# An antibody Fv against a MoaD/ThiS family protein

The target was a MoaD/ThiS family protein from unclassified Candidatus Bathyarchaeota, possibly a single domain of it: MTLEMKTVEIRVKLLGFLARLHGSGEAALRFDESPRLRDLLEKLARRKRRFRKAIFDEDGGLRWNLLILVNRRDISVLEGLDTRLRDGDEVVLAPVSHIG

Starting Fv, with the heavy chain (HC) and light chain (LC) each numbered sequentially: VH: EVQLVESGGGLVQPGGSLRLSCAASGFTYSYIVMHWVRQAPGKGLEWVAYIDTDISVTDYADSVKGRFTISADTSKNTAYLQMNSLRAEDTAVYYCARLDEDNPDLINDDFDYWGQGTLVTVSS VL: DIQMTQSPSSLSASVGDRVTITCRASQDIDSELAWYQQKPGKAPKLLIYSASTLQSGVPSRFSGSGSGTDFTLTISSLQPEDFATYYCQQDYGGPITFGQGTKVEIK

A model of the two together, with the target as the first chain:
């Protein structure tokens, strides 16, 4: 029997204009070990320049107009970009509507 | 050397089906990122579909959504385009294309590598 | 969808001529524009990416300029091997789209 490395798979849903900028509203990302949210977002934004600009500012922080949920919980009540993700987690990215 | 070779083109009646293959070699990644681009006789280029197996993403031009399915077999380094419900306007040379992922300066989706193309003719 | 409109659709030129081809995007695409050359029976060849960066192995007589909505491909001194069809392409957002092409013919 061959030892199989346990992969971590994270499901991602992109809402609103984020889906259009990325080209898909859904993705599934695999890692060899539990990633941070930052690692997931970097991989998701690979070669998606407009998408990358929509989620990261010039300093590498998150844009203020994003809602990011991990298993329906806002990352502001978790560890932000340092939030560790586990196999089967769902990450939702949505733009936040501006109220004038 | 990166090399892309399309196959599976031919003559098919409207409403028929055809499966194209794009065999890739010479790249260093264990995943497949590939586009299909077509060109009707005497016409310009039209993007058709895209797959990225690393993040499980596919996307399609509106003109083929629901009729075409892009897929890949990473163990064979091969991408596929399953074309169903074919129409006369699908008649074209079909190219597979990809960017050079080994170029450290590339962060765009420009197509460095193209196959030779395979002709699909949809005629009654 | 972002529409790309090339001008002219075709032109006739002599060896040594300066050739200018334009491409207009239906919306601001920053500098996310590439130029391709295609000869009959062959796959397209990438000439320029990011509006103005010359692809490796492409002769320096080719140059690109522009940002936003208006872009230009220039061939400073047309050579016999440059008679081909040229396409612009955006990858700014949404589906990838190409211009309709500009055929450069011998006069």
């Amino acid at each position: 029997m061959t030892l199989e490395m346990k992969t971590v798979e994270i499901r991602v849903k992109l809402l609103g204009f984020l889906a259009r900028l990325h080209g898909s509203g859904e993705a599934a990302l695999r890692f060899d070990e539990s990633p941070r949210l930052r690692d997931l977002l970097e991989k998701l934004a690979r070669r998606k320049r407009r998408f990358r600009k929509a989620i990261f500012d010039e300093d590498g922080g998150l844009r203020w107009n994003l809602l990011i949920l991990v298993n329906r919980r806002d990352i502001s009540v978790l560890e932000g970009l340092d939030t560790r993700l586990r196999d089967g987690d769902e990450v939702v990215l949505a733009p936040v509507s501006h109220i004038g | 050397e990166v090399q892309l070779v399309e196959s599976g083109g031919g003559l098919v009646q409207p409403g028929g089906s055809l499966r194209l293959s794009c065999a890739a070699s010479g790249f260093t990644y264990s995943y497949i990122v590939m586009h299909w681009v077509r060109q009707a006789p005497g016409k310009g280029l039209e993007w058709v579909a895209y797959i990225d197996t690393d993040i499980s993403v596919t996307d399609y031009a509106d003109s083929v959504k629901g009729r075409f399915t892009i897929s890949a077999d990473t163990s064979k380094n091969t991408a596929y385009l399953q074309m169903n419900s074919l129409r006369a306007e699908d008649t074209a040379v079909y190219y597979c294309a990809r960017l050079d992922e080994d170029n450290p300066d590339l962060i765009n989706d420009d197509f460095d590598y193209w196959g030779q193309g395979t002709l699909v003719t949809v005629s009654s | 969808d972002i529409q790309m409109t090339q001008s002219p659709s075709s032109l006739s030129a002599s060896v040594g001529d300066r050739v200018t081809i334009t491409c207009r995007a239906s919306q601001d695409i920053d500098s996310e524009l590439a130029w391709y050359q295609q000869k009959p029976g062959k796959a397209p060849k990438l000439l320029i990416y990011s509006a103005s960066t010359l692809q490796s192995g492409v002769p320096s007589r080719f140059s690109g300029s522009g940002s936003g909505t208006d872009f230009t491909l220039t061939i400073s001194s047309l050579q016999p091997e440059d008679f081909a069809t040229y396409y612009c392409q955006q990858d700014y957002g949404g589906p990838i789209t190409f211009g309709q092409g500009t055929k450069v013919e011998i006069k």

All structures and binding outcomes are predictions from modelled interfaces, not measurements.

## CDR-H2 and CDR-L3

The first variant, HC p.Asp59Ser, was predicted to be advantageous. In CDR-H2, Asp59 had only grazed target Gly23, whereas serine hydrogen-bonded to the backbone of that loop residue. A small, neutral hydroxyl probably suited the exposed backbone better than a carboxylate. This variant became the template, the best design so far and the basis for further changes.

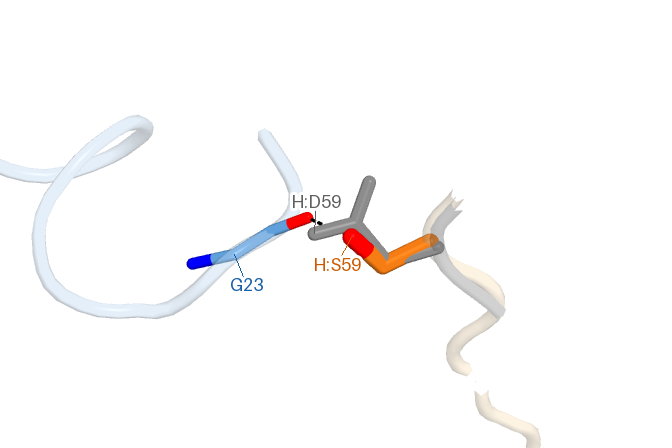
HC p.Asp59Ser beside target Gly23, with the old side chain in gray, the new one in orange and the target in blue. Dashes in these pictures mark polar contacts in a single prediction; a bond that most other predictions lack is treated as absent in the text.

With HC p.Ser56Asp and LC p.Tyr92Arg together, the modelled interface deteriorated. The Fv adopted a different pose, in which HC position 56 left target Ala28 and merely brushed target Ile99. LC Tyr92 had rested against target Arg50; the arginine instead formed a salt bridge with target Glu42 and a backbone hydrogen bond with target Arg52, whose like charge lay close by. Neither change could be blamed individually, and both were dropped.

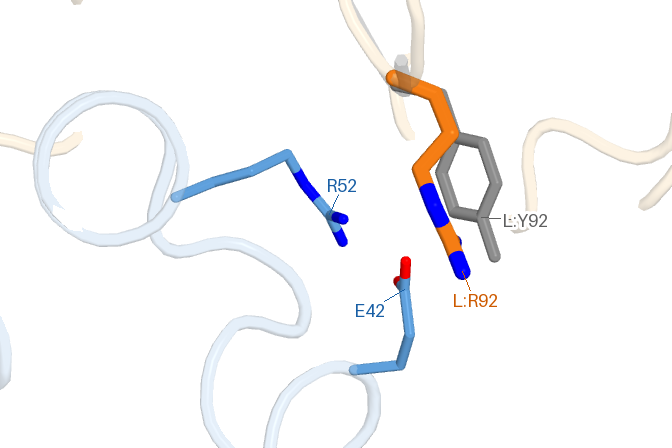
LC p.Tyr92Arg with target Glu42 and Arg52, the old binder superimposed on the new pose.

The variant carrying LC p.Gly93Tyr was predicted to bind better. Glycine had offered no lasting contact from CDR-L3, but the tyrosine lay against Arg20 and Leu21 in a target helix, plausibly covering nonpolar surface that had gone unused. Elsewhere, HC Tyr31 settled against target Arg46, and HC Glu101 and Asn103 gained backbone hydrogen bonds with target Arg47, although LC Asp30 lost its salt bridge to target Lys53 and LC Glu32 its packing against target Arg49. Tyr93 joined Ser59 in the template.

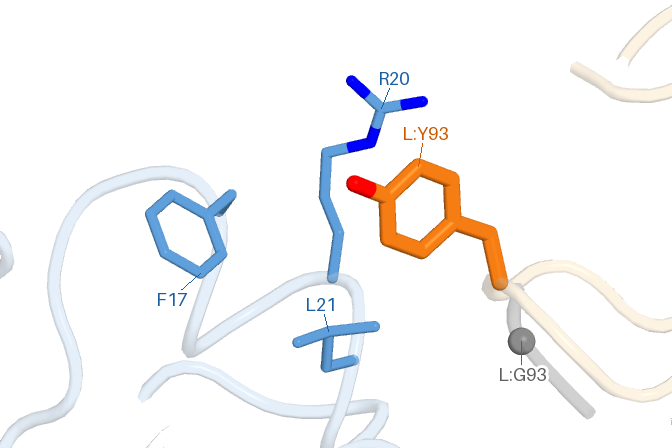
LC p.Gly93Tyr with target Phe17, Arg20 and Leu21.

## The basic stretch and the start of the strand

In CDR-H3, HC p.Ile107Ala was predicted to be tolerated. Isoleucine had leaned on target Arg47, while alanine only skimmed Arg47 and Arg49. HC Tyr31 also lost its packing against target Arg46, and LC Asp30 regained its salt bridge to target Lys53. Bulk at this position appeared dispensable, but removing it brought no benefit, so the template was kept.

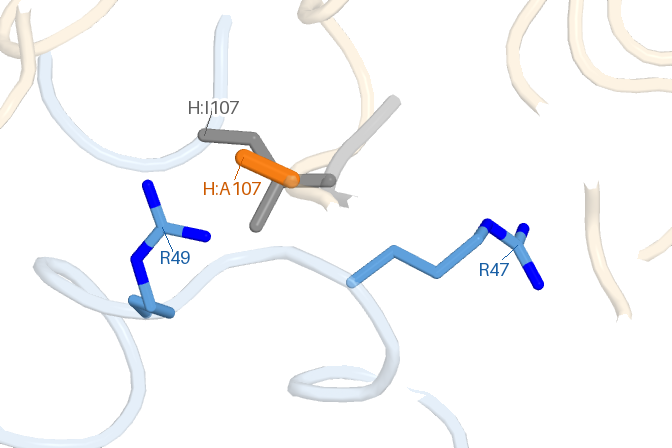
HC p.Ile107Ala with target Arg47 and Arg49.

HC p.Val57Thr left predicted binding essentially unchanged. Threonine, which has nearly the shape of valine, sat against the same target residues, Ser24 and Ala27, although the salt bridge from LC Asp30 to target Arg50 disappeared. Shape seemed to matter more here than strict hydrophobicity. The template retained valine.

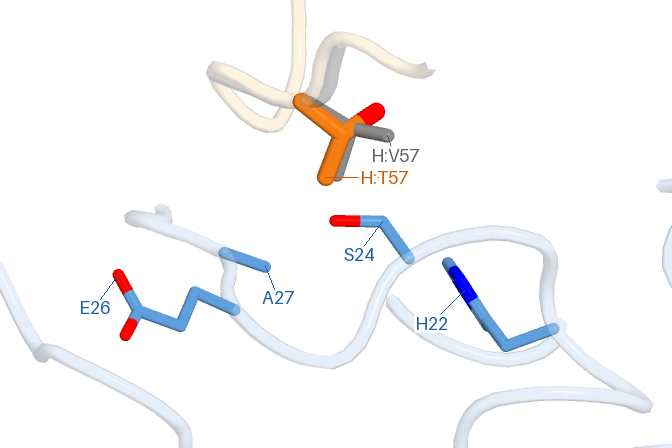
HC p.Val57Thr with target His22, Ser24, Glu26 and Ala27.

The change HC p.Glu101Asp was predicted to be damaging. Glutamate had held target Arg47 through both a salt bridge and a backbone hydrogen bond; aspartate kept only the salt bridge. HC Asn103 and Leu106 also lost their backbone hydrogen bonds with Arg47, and new salt bridges from HC Asp52 to target Arg47 and HC Asp109 to target Lys48 did not compensate. The shorter side chain may have disturbed the fit of CDR-H3 around the arginine, so that charge alone was insufficient. Glu101 stayed.

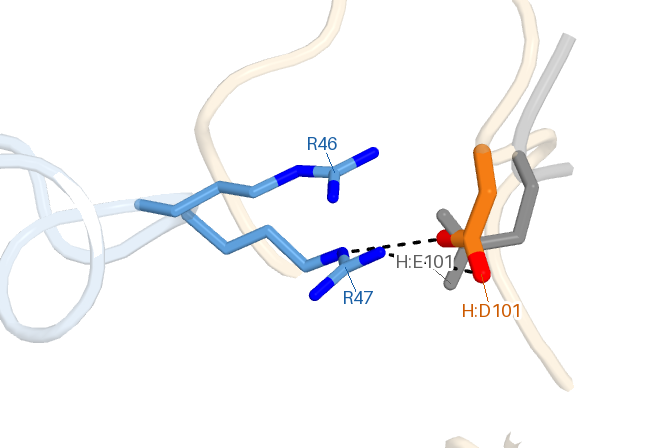
HC p.Glu101Asp with target Arg46 and Arg47.

When HC p.Val57Met was combined with HC p.Glu101Asp, the modelled interface deteriorated sharply. Asp101 again kept only the salt bridge to target Arg47, while Met57 contacted target His22 and Ser24 in place of Ser24 and Ala27. HC Ser56 gained a main-chain hydrogen bond with target Ala28 and HC Asp109 a salt bridge with target Lys48, but HC Tyr31 let go of target Arg46 and HC Thr53 of target Arg30. Since the loss exceeded that from Asp101 alone, the long methionine probably added a cost of its own. The pair was discarded.

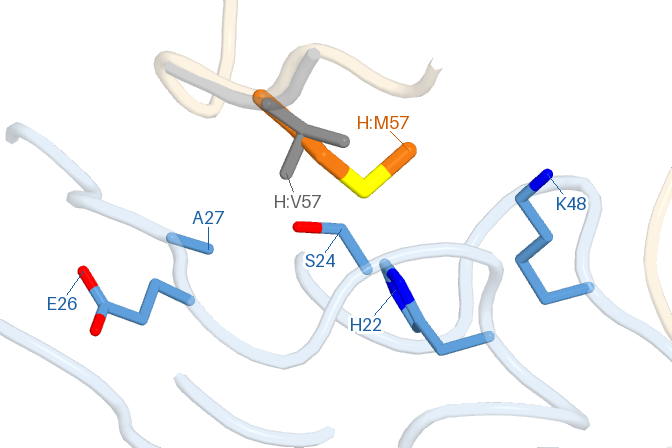
HC p.Val57Met with target His22, Ser24, Glu26, Ala27 and Lys48.

In CDR-L1, LC p.Glu32Met gave a variant predicted to bind far worse. Glutamate had formed a salt bridge with target Arg49 and rested against target Arg50. With methionine, the Fv could not be placed reliably, so no new contacts could be read. Removing a negative charge beside these helical arginines was a likely cause, and the template kept Glu32.

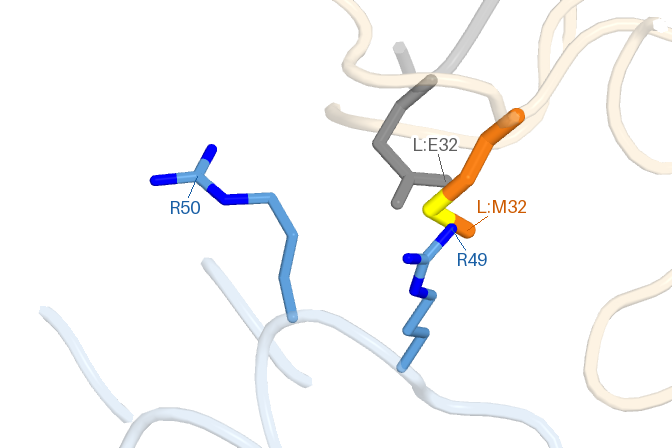
LC p.Glu32Met with target Arg49 and Arg50.

## Along the target strand and around Arg50

Together, HC p.Thr53Gln and HC p.Ile55Leu were predicted to be severely damaging. In the template, Thr53 made a backbone hydrogen bond with target Arg30, while Ile55 paired its main chain with that of target Ala28 and nestled against target Leu29 and Lys43. The variant yielded no trustworthy binding mode and was set aside. Its contact with the target strand may have been disrupted, but this comparison could not separate the two changes.

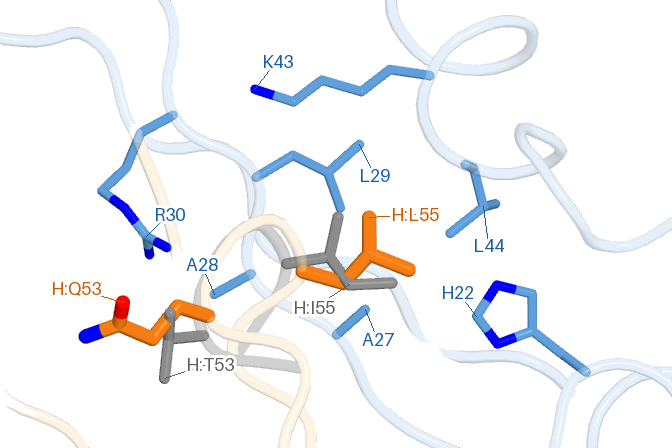
HC p.Ile55Leu and HC p.Thr53Gln with target His22, Ala27, Ala28, Leu29, Arg30, Lys43 and Leu44.

With HC p.Ser56Tyr, the modelled interface deteriorated markedly. Tyrosine preserved the serine's contact with target Ala28 and its hydrogen bond to target Arg30, and added packing against Arg30. However, backbone hydrogen bonds were lost between HC Thr53 and Arg30, and from HC Glu101 and Asn103 to target Arg47. Accommodating the ring may have shifted the Fv enough to loosen CDR-H3. Serine was retained.

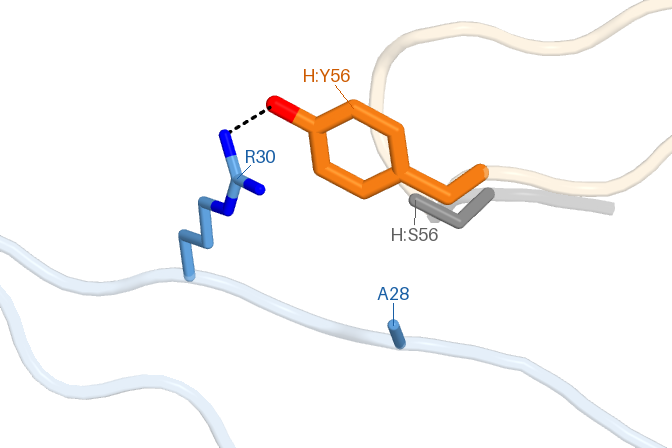
HC p.Ser56Tyr with target Ala28 and Arg30.

The variant combining HC p.Ser59Gly and LC p.Tyr92Phe was predicted to bind much worse. Glycine gave up the hydrogen bond to target Gly23, while phenylalanine still lay against target Arg50. Nearby, LC Asp30 and Glu32 lost their salt bridge and packing, respectively, with Arg50, and HC Tyr31 came away from target Arg46. Each change removed a hydroxyl, and either or both could have been responsible. Neither was carried forward.

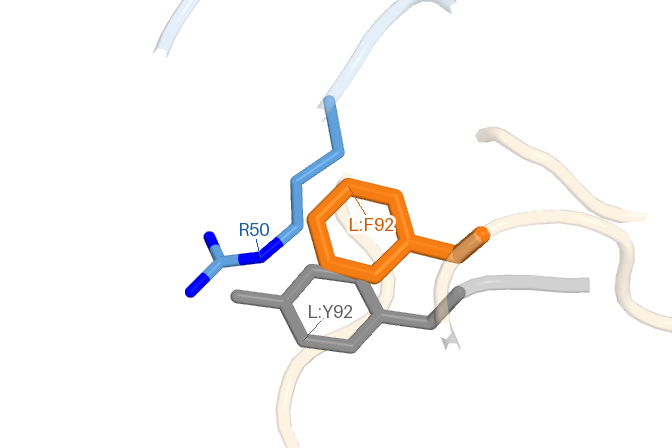
LC p.Tyr92Phe with target Arg50.

On its own, HC p.Thr53Gln was predicted to be tolerated. Glutamine made no persistent target contact, so the backbone hydrogen bond with target Arg30 was lost, as were the contacts of HC Tyr31 with target Arg46. These interactions were apparently expendable in this setting. The template did not change.

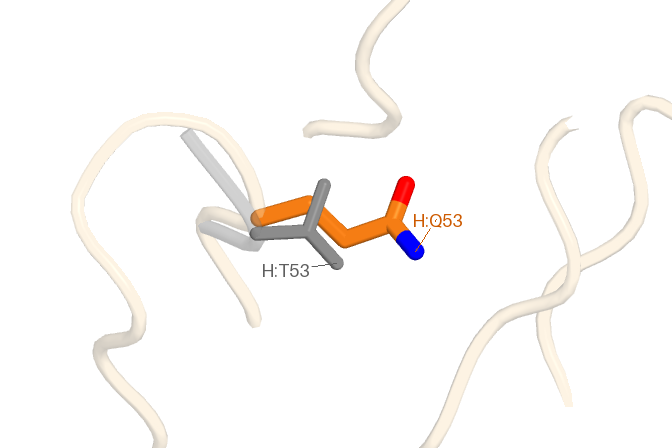
HC p.Thr53Gln, with no target residue near enough to be drawn.

HC p.Ile55Tyr was predicted to be highly damaging. Where isoleucine had paired with the backbone of target Ala28 and fitted against target Leu29 and Lys43, tyrosine left the Fv without a dependable placement. The aromatic ring was probably too large for the space between the target's strand and helix, and it was not adopted.

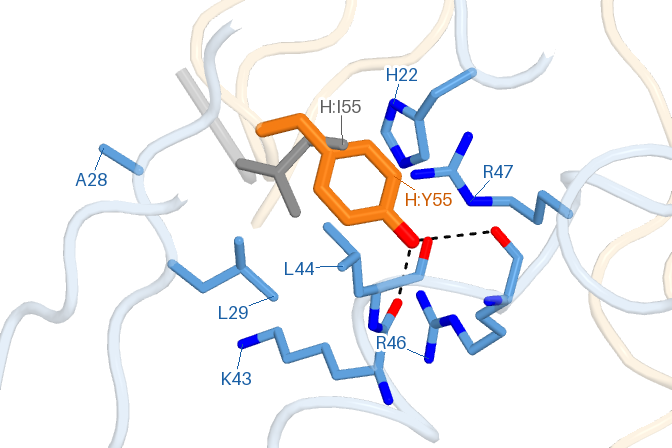
HC p.Ile55Tyr with target His22, Ala28, Leu29, Lys43, Leu44, Arg46 and Arg47.

With HC p.Ile55Leu alone, the Fv was predicted to bind worse. Leucine maintained the main-chain bond with target Ala28 and the contact with Leu29, but no longer rested against target Lys43, and HC Tyr31 lost its hydrogen bond to target Arg46. That even an isomer carried a cost suggested a site sensitive to side-chain shape. The loss was smaller than in combination with Gln53, implying that the two changes had compounded each other. Ile55 remained.

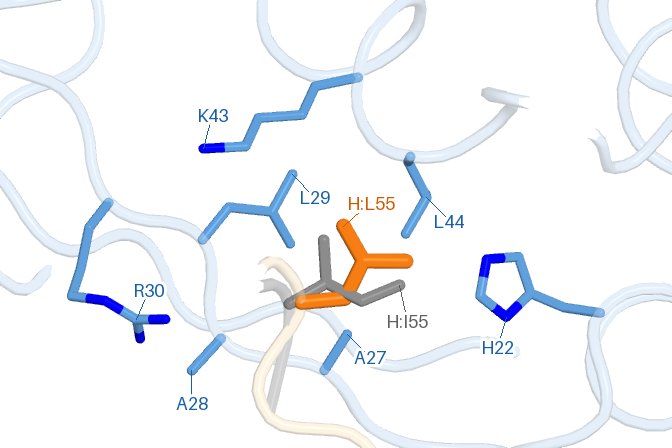
HC p.Ile55Leu with target His22, Ala27, Ala28, Leu29, Arg30, Lys43 and Leu44.

## The target helices and the Arg46–Arg47 loop

The modelled interface deteriorated with LC p.Tyr93Lys. The tyrosine's contacts with target Arg20 and Leu21 gave way to a salt bridge between lysine and target Glu42, in a different pose. As with LC Arg92, a new positive charge in CDR-L3 had paired with Glu42 without benefit. The result was consistent with a preference for a broad, uncharged side chain at this position, and Tyr93 was kept.

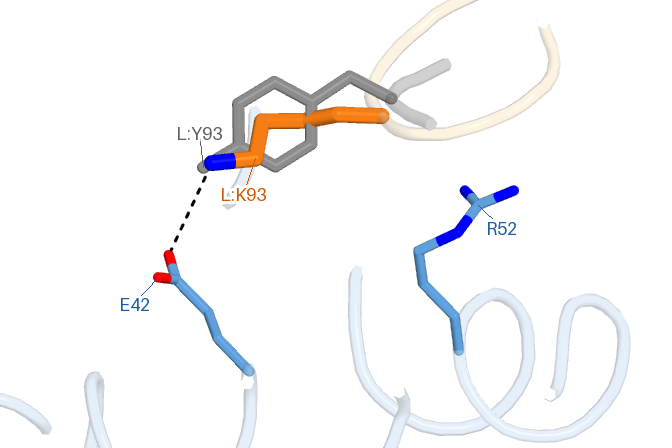
LC p.Tyr93Lys with target Glu42 and Arg52, the old binder superimposed on the new pose.

HC p.Asp54Gly was predicted to be damaging. Aspartate had formed salt bridges with target Lys43 and Arg46 and a backbone hydrogen bond with target Arg30, whereas glycine made only glancing contact with target Ala28, Lys43 and Arg46. The neighbouring HC Thr53 and Ser56 also lost their hydrogen bonds with Arg30. The aspartate probably both complemented the basic surface and steadied CDR-H2, and it stayed in the template.

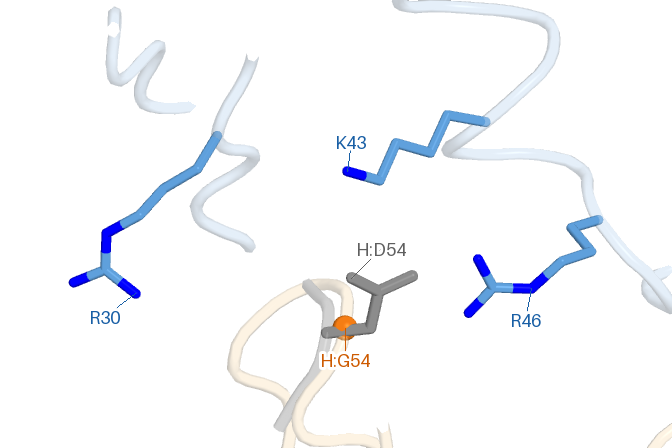
HC p.Asp54Gly with target Arg30, Lys43 and Arg46.

With HC p.Thr53Ser and LC p.Asp91Asn together, the modelled interface improved. Serine preserved the threonine's backbone hydrogen bond with target Arg30, and LC position 91 had no stable target contact before or after. Elsewhere, HC Asp105 gained a backbone hydrogen bond with target Arg49, while HC Tyr31 lost its hydrogen bond to target Arg46. The contacts offered no clear explanation, and neither change could be credited alone. Both entered the template.

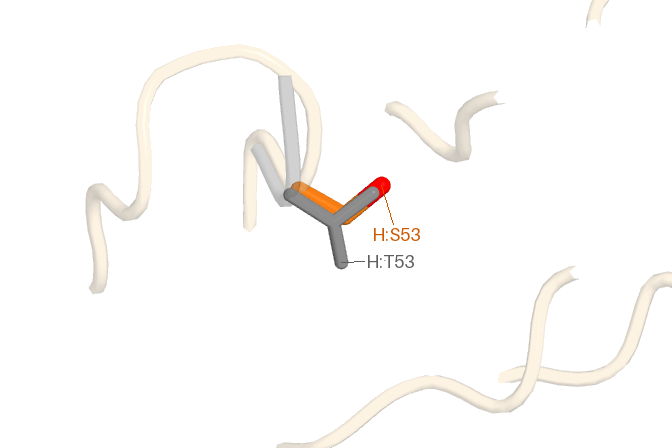
HC p.Thr53Ser, with no target residue near enough to be drawn.

In CDR-H3, HC p.Leu99Pro was predicted to be tolerated. Leucine had lain against target Arg47, whereas proline made no regular contact. HC Tyr50 lost its hydrogen bond to target Lys48, but HC Asp100 gained a backbone hydrogen bond with target Arg47 and HC Asp109 a salt bridge with Lys48. These exchanges may have balanced out, and the template kept leucine.

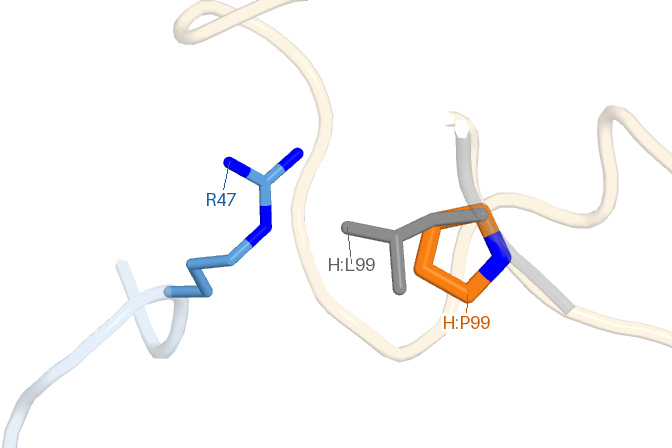
HC p.Leu99Pro with target Arg47.

## What the target wants from a binder

The best design carried HC p.Thr53Ser, HC p.Asp59Ser, LC p.Asp91Asn and LC p.Gly93Tyr. It was predicted to bind far better than the starting Fv, with a confidently modelled interface.

Final sequence: VH: EVQLVESGGGLVQPGGSLRLSCAASGFTYSYIVMHWVRQAPGKGLEWVAYIDSDISVTSYADSVKGRFTISADTSKNTAYLQMNSLRAEDTAVYYCARLDEDNPDLINDDFDYWGQGTLVTVSS VL: DIQMTQSPSSLSASVGDRVTITCRASQDIDSELAWYQQKPGKAPKLLIYSASTLQSGVPSRFSGSGSGTDFTLTISSLQPEDFATYYCQQNYYGPITFGQGTKVEIK

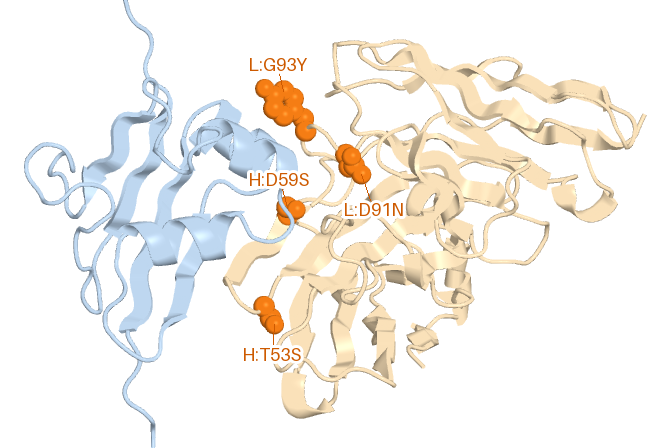
The final complex, with the target in pale blue, the binder in pale orange and the side chains that differ from the start as orange spheres.

The predictions favored well-placed acidic side chains against the target's basic surface: aspartate at HC 54 for Lys43 and Arg46, glutamate at LC 32 for Arg49, and glutamate rather than aspartate at HC 101, where CDR-H3 surrounded Arg47 with backbone hydrogen bonds. Along the target strand, they favored isoleucine at HC 55, a small serine at HC 56 and a compact valine or threonine at HC 57.

At the edges of the site, the models preferred tyrosine at LC 93, against target Arg20 and Leu21, and serine at HC 59, although its bond to target Gly23 was not among the final contacts. LC Tyr92 remained against target Arg50 but was never changed alone, and HC Ser53 and LC Asn91 were supported only as a pair. HC 99 and 107 were more permissive.

The predictions argued against bulkier residues at HC 55 to 57, against removing or shortening the acids at HC 54, HC 101 and LC 32, and against positive charges in CDR-L3, which accompanied a shift in pose. They favored keeping the CDR-H2 and CDR-H3 backbones close to the target, since a new salt bridge or added packing did not make up for disturbing that fit.